A binder at this site has to cope with two kinds of chemistry at once. A helical stretch of the target displays aspartate and glutamate side chains, which are costly to pull out of water without polar partners, and then runs into a patch of alanine, leucine and proline. The target is a stress-response A/B barrel domain-containing protein from Selenastraceae, and the binder is a 117-residue nanobody. All the structures and outcomes here are computational predictions, and none comes from an assay.

Target: MAAHVQHVVVIKFQEHTSDDQIAAFFADALEMTKHIPGITKFVHGPNCSPEGLTGDFTHAFIMSFESAAARDGYLPHDKHEEFKAKWLPSVEKIFVIDI

Starting nanobody: EVQLVESGGGLVQTGGSLRLSCTASGSTSGIFNMGWYRQVPGTQYELVAGILSRGKPLYEDSVKGRFTISRDNAKNTLYLQMNSLKPEDTGMYYCAGLYYDGIRFSWGQGTQVTVSS

Numbering runs sequentially along each chain, with no antibody scheme. At the start, the nanobody's CDR2 loop faces the acids: L52 lies against the target's D78 and E81, S53 hydrogen-bonds to E81, and K56 and L58 meet E82 through a salt bridge and packing, respectively. Framework residues Y37, Y45 and L47 cover the target's A85 and P89, while F105 in CDR3 rests on its L88. Each variant is built from the best design so far, the incumbent, and compared with it.

In the S53→G/L58→Y variant, the predicted bond with the target is far weaker than in the starting design. Serine had held the target's E81 through both side chain and backbone, and leucine had packed against E82. Glycine lacks the hydroxyl and tyrosine needs more room, so either could be at fault, but the variant finds no reliable binding position to inspect.

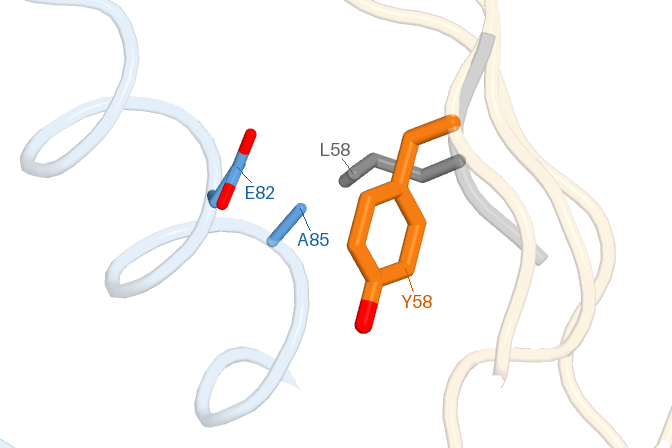
L58→Y near the target's E82 and A85, with the old side chain gray, the new one orange and target residues blue. Dashes in these pictures mark polar contacts in a single prediction; the discussion ignores those that don't recur across predictions.

For R54→Y, the model expects binding to fall sharply. This CDR2 arginine only grazes the target's D78, and with tyrosine the complex has no dependable arrangement. So faint a contact hardly explains the loss, though a positive charge may matter near these acids even without close pairing.

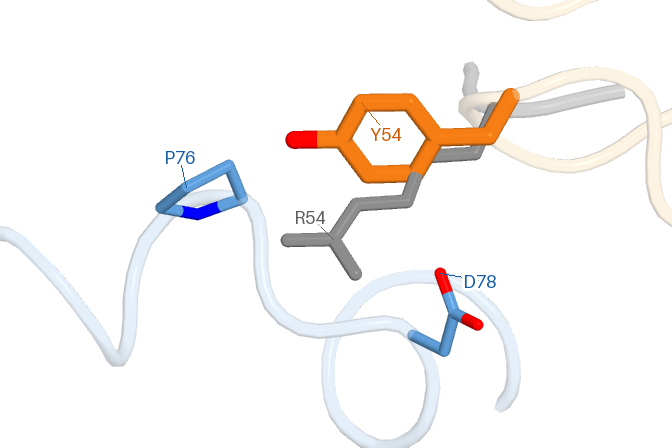
R54→Y near the target's P76 and D78, with the variant laid onto the earlier design's pose.

With N33→G/P57→L/I103→P, predicted binding comes out stronger than for the starting design. Position 33 in CDR1 gives up a faint touch on the target's E81, and position 57 in CDR2 makes no lasting contact either way. In CDR3, however, proline packs against the target's V91, K93 and I94, where isoleucine had no steady partner. Its compact, rigid ring plausibly suits the start of this strand, although the three mutations cannot be separated.

All three carry forward. In this new incumbent, the nanobody's R54 forms a salt bridge with D78, its F32 packs on E81 and K84, and its L52 lies against E81 and E82.

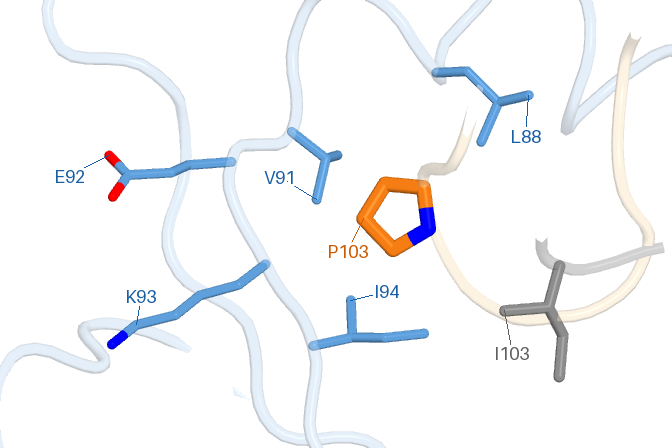
I103→P beside the target's V91, K93 and I94, with the old binder laid onto the new pose.

In simulations of the complex, the L52→N variant is predicted to bind about as favorably as the incumbent. Leucine's packing on the target's E81 and E82 gives way to hydrogen bonds with D78 and E81. Nearby, the nanobody's R54 gains a salt bridge to E81, while S53 loses both of its bonds to that residue. The exchanges appear to cancel, and leucine stays.

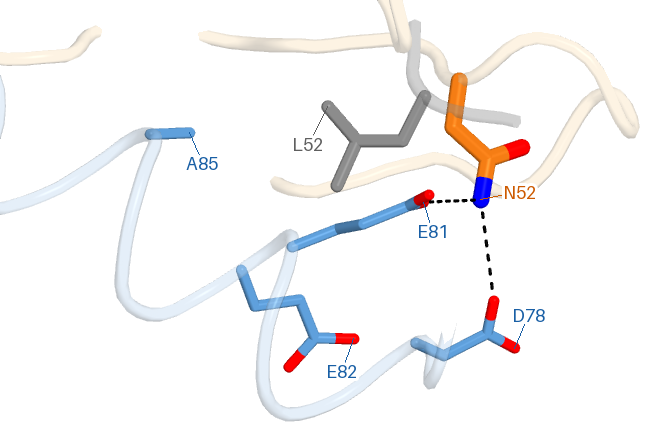
L52→N among the target's D78, E81, E82 and A85.

For the F32→Y/L52→K/L58→Y variant, the computed bond is far weaker than the incumbent's. All three original residues packed against the target's helix, at E81, E82 or K84, and their replacements yield no trustworthy model of the complex. Lysine might seem a natural partner for the acids, but it does not rescue this combination. L58→Y has now appeared in two large losses, though never alone.

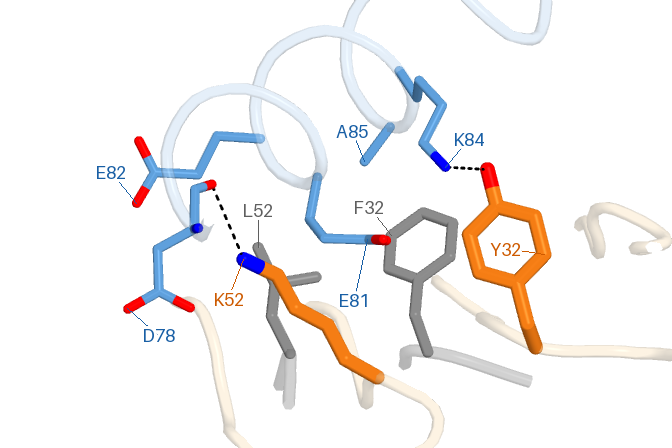
L52→K and F32→Y near the target's E81, E82 and K84.

With R54→H/P103→Q, the model expects binding to drop. Histidine, shorter and mostly neutral, merely brushes the target's D78 where arginine made a salt bridge. Glutamine packs on the target's I94 and hydrogen-bonds to its backbone, but lacks proline's contacts with V91 and K93. One new hydrogen bond seems too little to pay for losses at both sites.

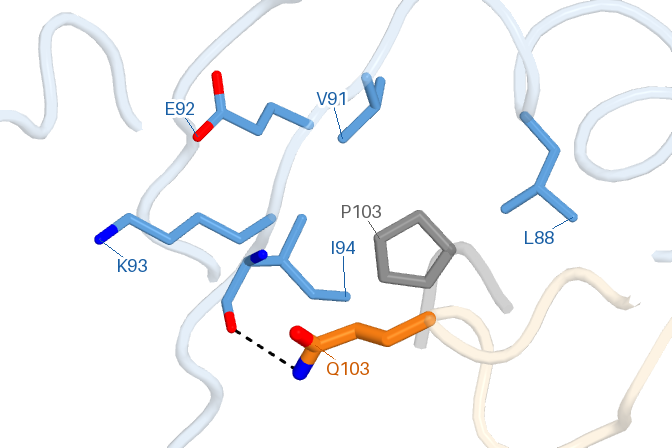
P103→Q beside the target's V91, K93 and I94.

With R54→N/Y100→E/G102→I, modelled binding comes out much weaker. The salt bridge to the target's D78 fades to a slight touch. In CDR3, tyrosine's hydrogen bonds to the target's E81 and K84 give way to marginal contact with K84, and isoleucine loses even glycine's light touch on L88 and I94. The nanobody's S53 also loses its backbone bond to E81. Removing a positive charge and adding a negative one probably suits this acidic surface poorly.

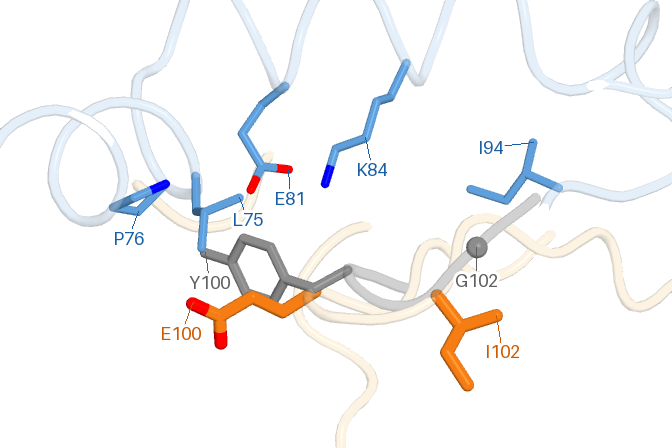
Y100→E and G102→I near the target's E81, K84 and I94.

In simulation, the R54→S/R104→E variant is predicted to bind less favorably than the incumbent. Serine still reaches the target's D78, but with a hydrogen bond in place of the salt bridge, and glutamate in CDR3 loses arginine's slight contact with L88. The nanobody's Y100 picks up the target's L75 as its L52 lets go of E82. Again the binder becomes more negative, which may contribute.

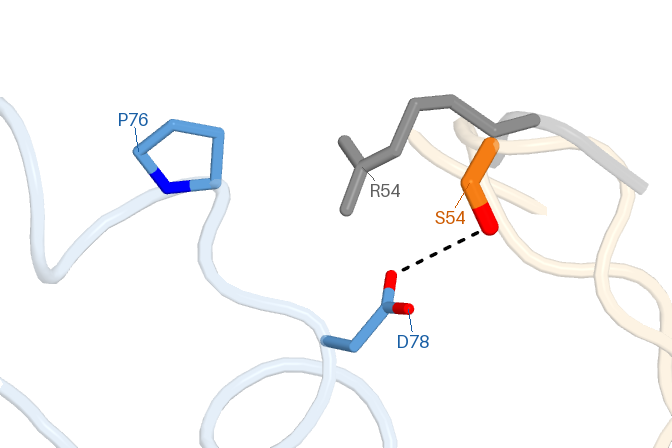
R54→S near the target's P76 and D78.

In the L52→A variant, the predicted bond is far weaker. Alanine still packs on the target's E81 but no longer reaches E82. Since asparagine was tolerated here, the likely requirement is a side chain large enough to engage two of the acids, whether by packing or by hydrogen bonding.

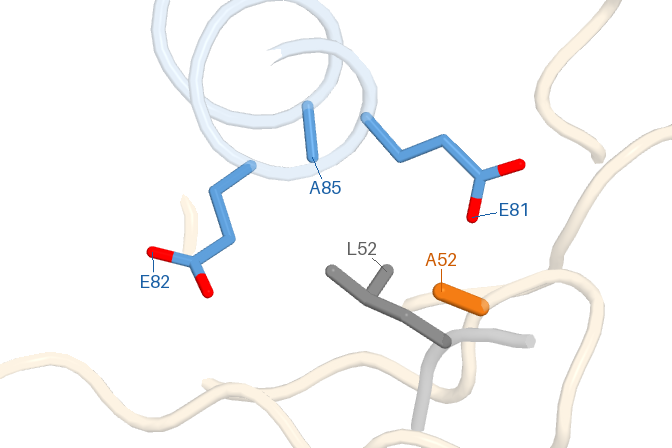
L52→A beside the target's E81, E82 and A85.

For Y100→R, the model expects binding to rise. The contacts do not explain it: tyrosine hydrogen-bonded to the target's E81 and, through its backbone, to K84, whereas arginine only skims K84. Longer-range attraction to the acids is one possibility. The mutation joins the incumbent, in which the nanobody's R54 also hydrogen-bonds to the backbone of the target's P76.

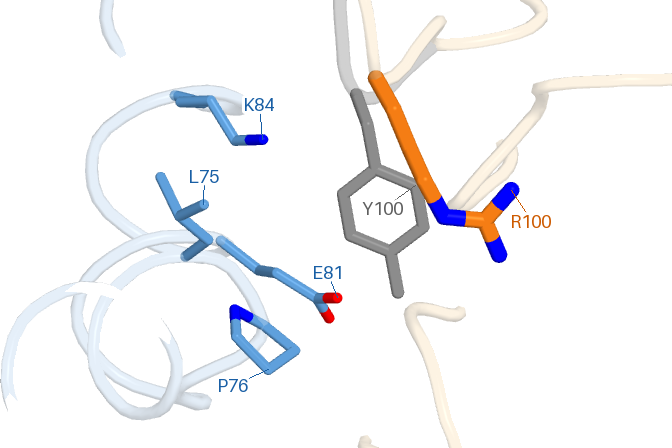
Y100→R near the target's L75, P76, E81 and K84.

With R100→Y/P103→T, computed binding comes out weaker than for the new incumbent. The returning tyrosine only grazes the target's E81 and K84, and threonine keeps just I94 of proline's three partners. The nanobody's R54 loses its bond to P76, while Y37 and K56 gain packing on the target's L88 and D78. Undoing the arginine probably costs something, and the smaller footprint at 103 may add to it.

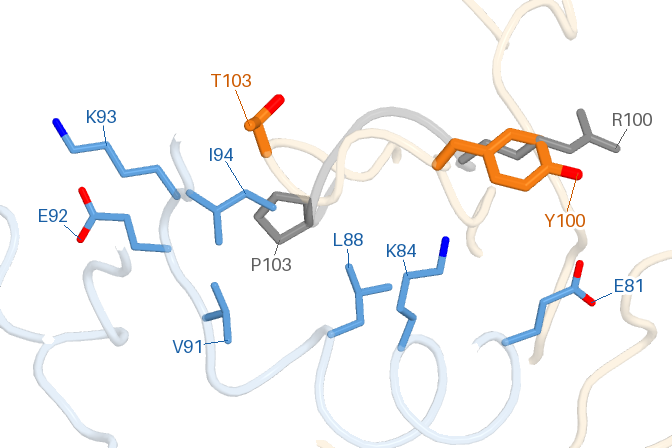
P103→T and R100→Y with the target's E81, K84, V91, K93 and I94.

In the simulated complex, the S53→L/K56→I/P103→T variant is expected to bind far less favorably. Leucine forfeits both of serine's hydrogen bonds to the target's E81. Isoleucine packs on D78 but cannot replace lysine's salt bridge to E82, and threonine again holds only I94. Two carboxylates lose polar partners to greasy side chains, a plausible reason for so large a drop.

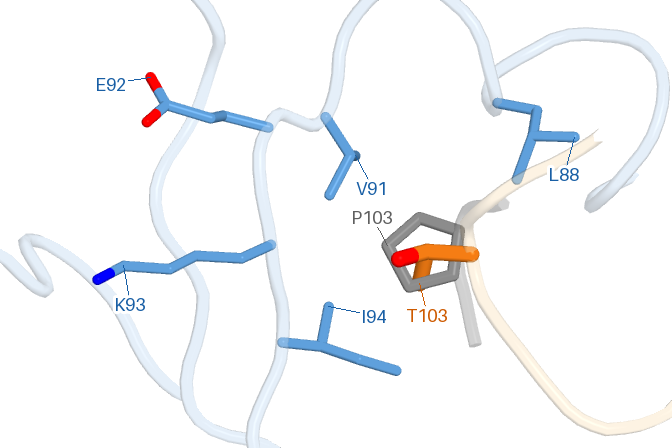
P103→T beside the target's V91, K93 and I94.

In the L98→I/P103→L/R104→A variant, the modelled bond is weaker than in the incumbent. Yet CDR3 looks well engaged: isoleucine adds the target's L88 to its contact with A85, leucine at 103 trades K93 for L88, and the backbones of the nanobody's Y99 and R100 bond to K84. Against that, alanine drops arginine's faint touch on L88, and R54 loses its bond to P76. The contacts give no clear verdict, though losing proline's rigidity or arginine's charge could matter.

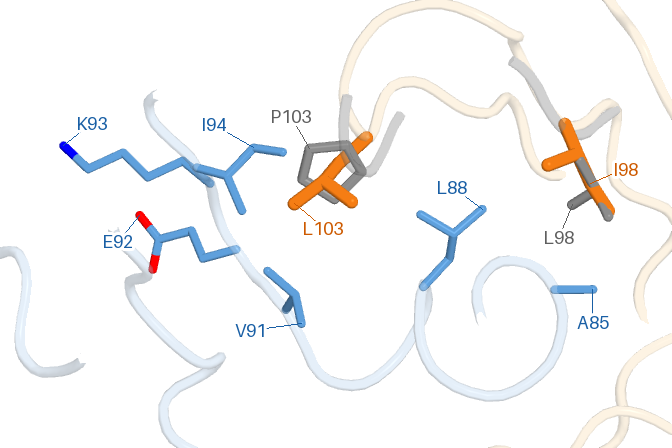
P103→L and L98→I near the target's A85, L88, V91 and I94.

For R104→P, the model expects binding to fall. Arginine's marginal contact with the target's L88 disappears, and the nanobody's R100 gains a backbone bond to K84 while R54 loses its bond to P76. A second consecutive proline may constrain the loop awkwardly, but lost positive charge is an explanation that would also fit the glutamate and alanine variants here.

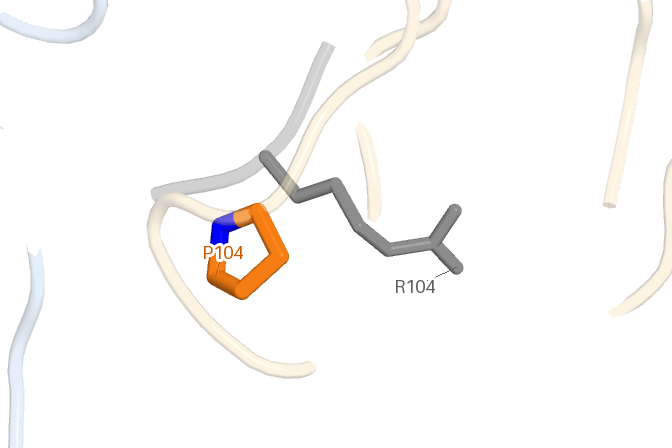
R104→P, with no target residue close enough to be drawn.

With L98→K/P103→F, predicted binding comes out far weaker. Leucine had packed on the target's A85, whereas lysine sits close to the like charge of K84. Phenylalanine packs on K84 and I94, leaving V91 and K93. The nanobody's Y37, L52 and W107 gain some packing, but F32 loses K84, and R54 loses its bonds to both P76 and D78. The interface seems to have shifted, and positive charge is apparently not welcome everywhere.

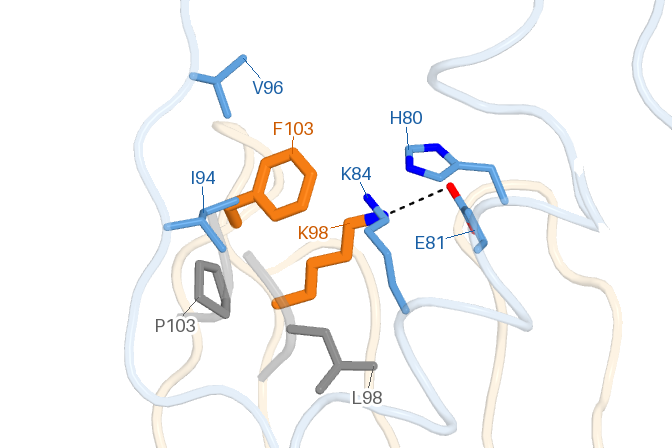
P103→F and L98→K near the target's E81, K84 and I94, with the old binder laid onto the new pose.

In simulations with the target, the S29→F/F105→M variant is predicted to bind more favorably than the incumbent. Position 29 in CDR1 has no steady contact before or after. Methionine keeps phenylalanine's contact with the target's L88 and extends to P89, while the nanobody's W107 settles on P89 and K56 packs on D78. A flexible nonpolar chain may follow this patch better than a flat ring, though an indirect effect from position 29 remains possible. Both mutations carry forward.

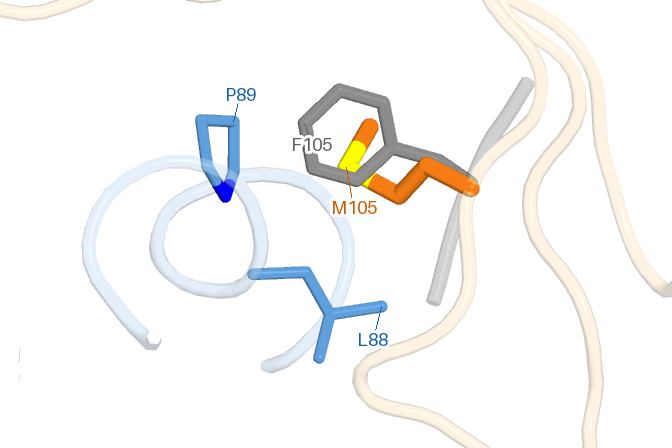
F105→M beside the target's L88 and P89.

In the F32→D/G102→L variant, the predicted bond is weaker than in the updated incumbent. Phenylalanine had packed on the target's E81 and K84, whereas aspartate puts a negative charge next to E81, where repulsion is likely. Leucine loses glycine's faint contacts with L88 and I94. The nanobody's K56 also slips off D78, and P103 off K93.

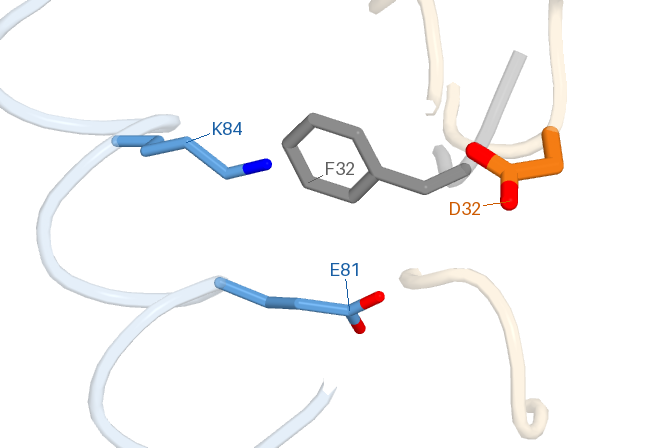
F32→D near the target's E81 and K84.

The best design overall therefore carries S29→F/N33→G/P57→L/Y100→R/I103→P/F105→M. It is predicted to bind far better than the starting nanobody, and its modelled interface is a confident one.

Final nanobody: EVQLVESGGGLVQTGGSLRLSCTASGSTFGIFGMGWYRQVPGTQYELVAGILSRGKLLYEDSVKGRFTISRDNAKNTLYLQMNSLKPEDTGMYYCAGLYRDGPRMSWGQGTQVTVSS

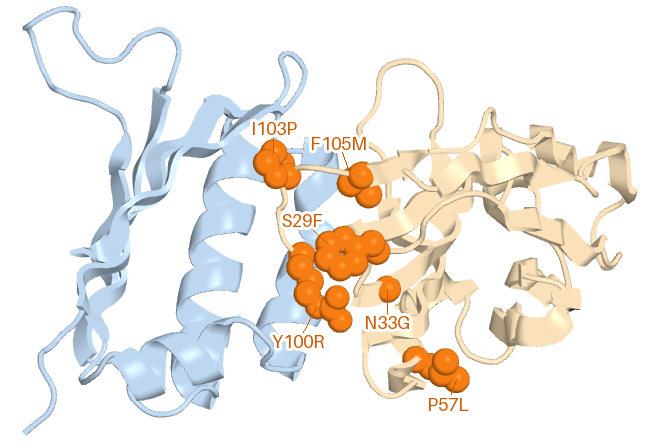
The final complex, with the target pale blue, the binder pale orange and side chains that differ from the start as orange spheres.

At the target's acids, the predictions favor specific polar partners: the binder's R54 for D78, S53 for E81 and K56 for E82. Around them, F32 and L58 supply packing, and position 52 does best with a mid-sized side chain such as leucine or asparagine. Arginine is favored over tyrosine at 100, and over everything tried at 104, despite little direct contact.

Farther along, the predictions favor nonpolar cover. The binder's L47 and L98 sit on the target's A85, its Y37, Y45 and W107 on P89, and its M105 spans L88 and P89, while P103 fits against V91, K93 and I94. Several of these preferences rest on combined mutations, and the framework contacts were never varied. On this evidence, the things to avoid are stripping polar partners from the acids, shrinking position 52 to alanine, adding negative charge near the target's E81, placing lysine beside its K84, and giving up the proline that meets its strand.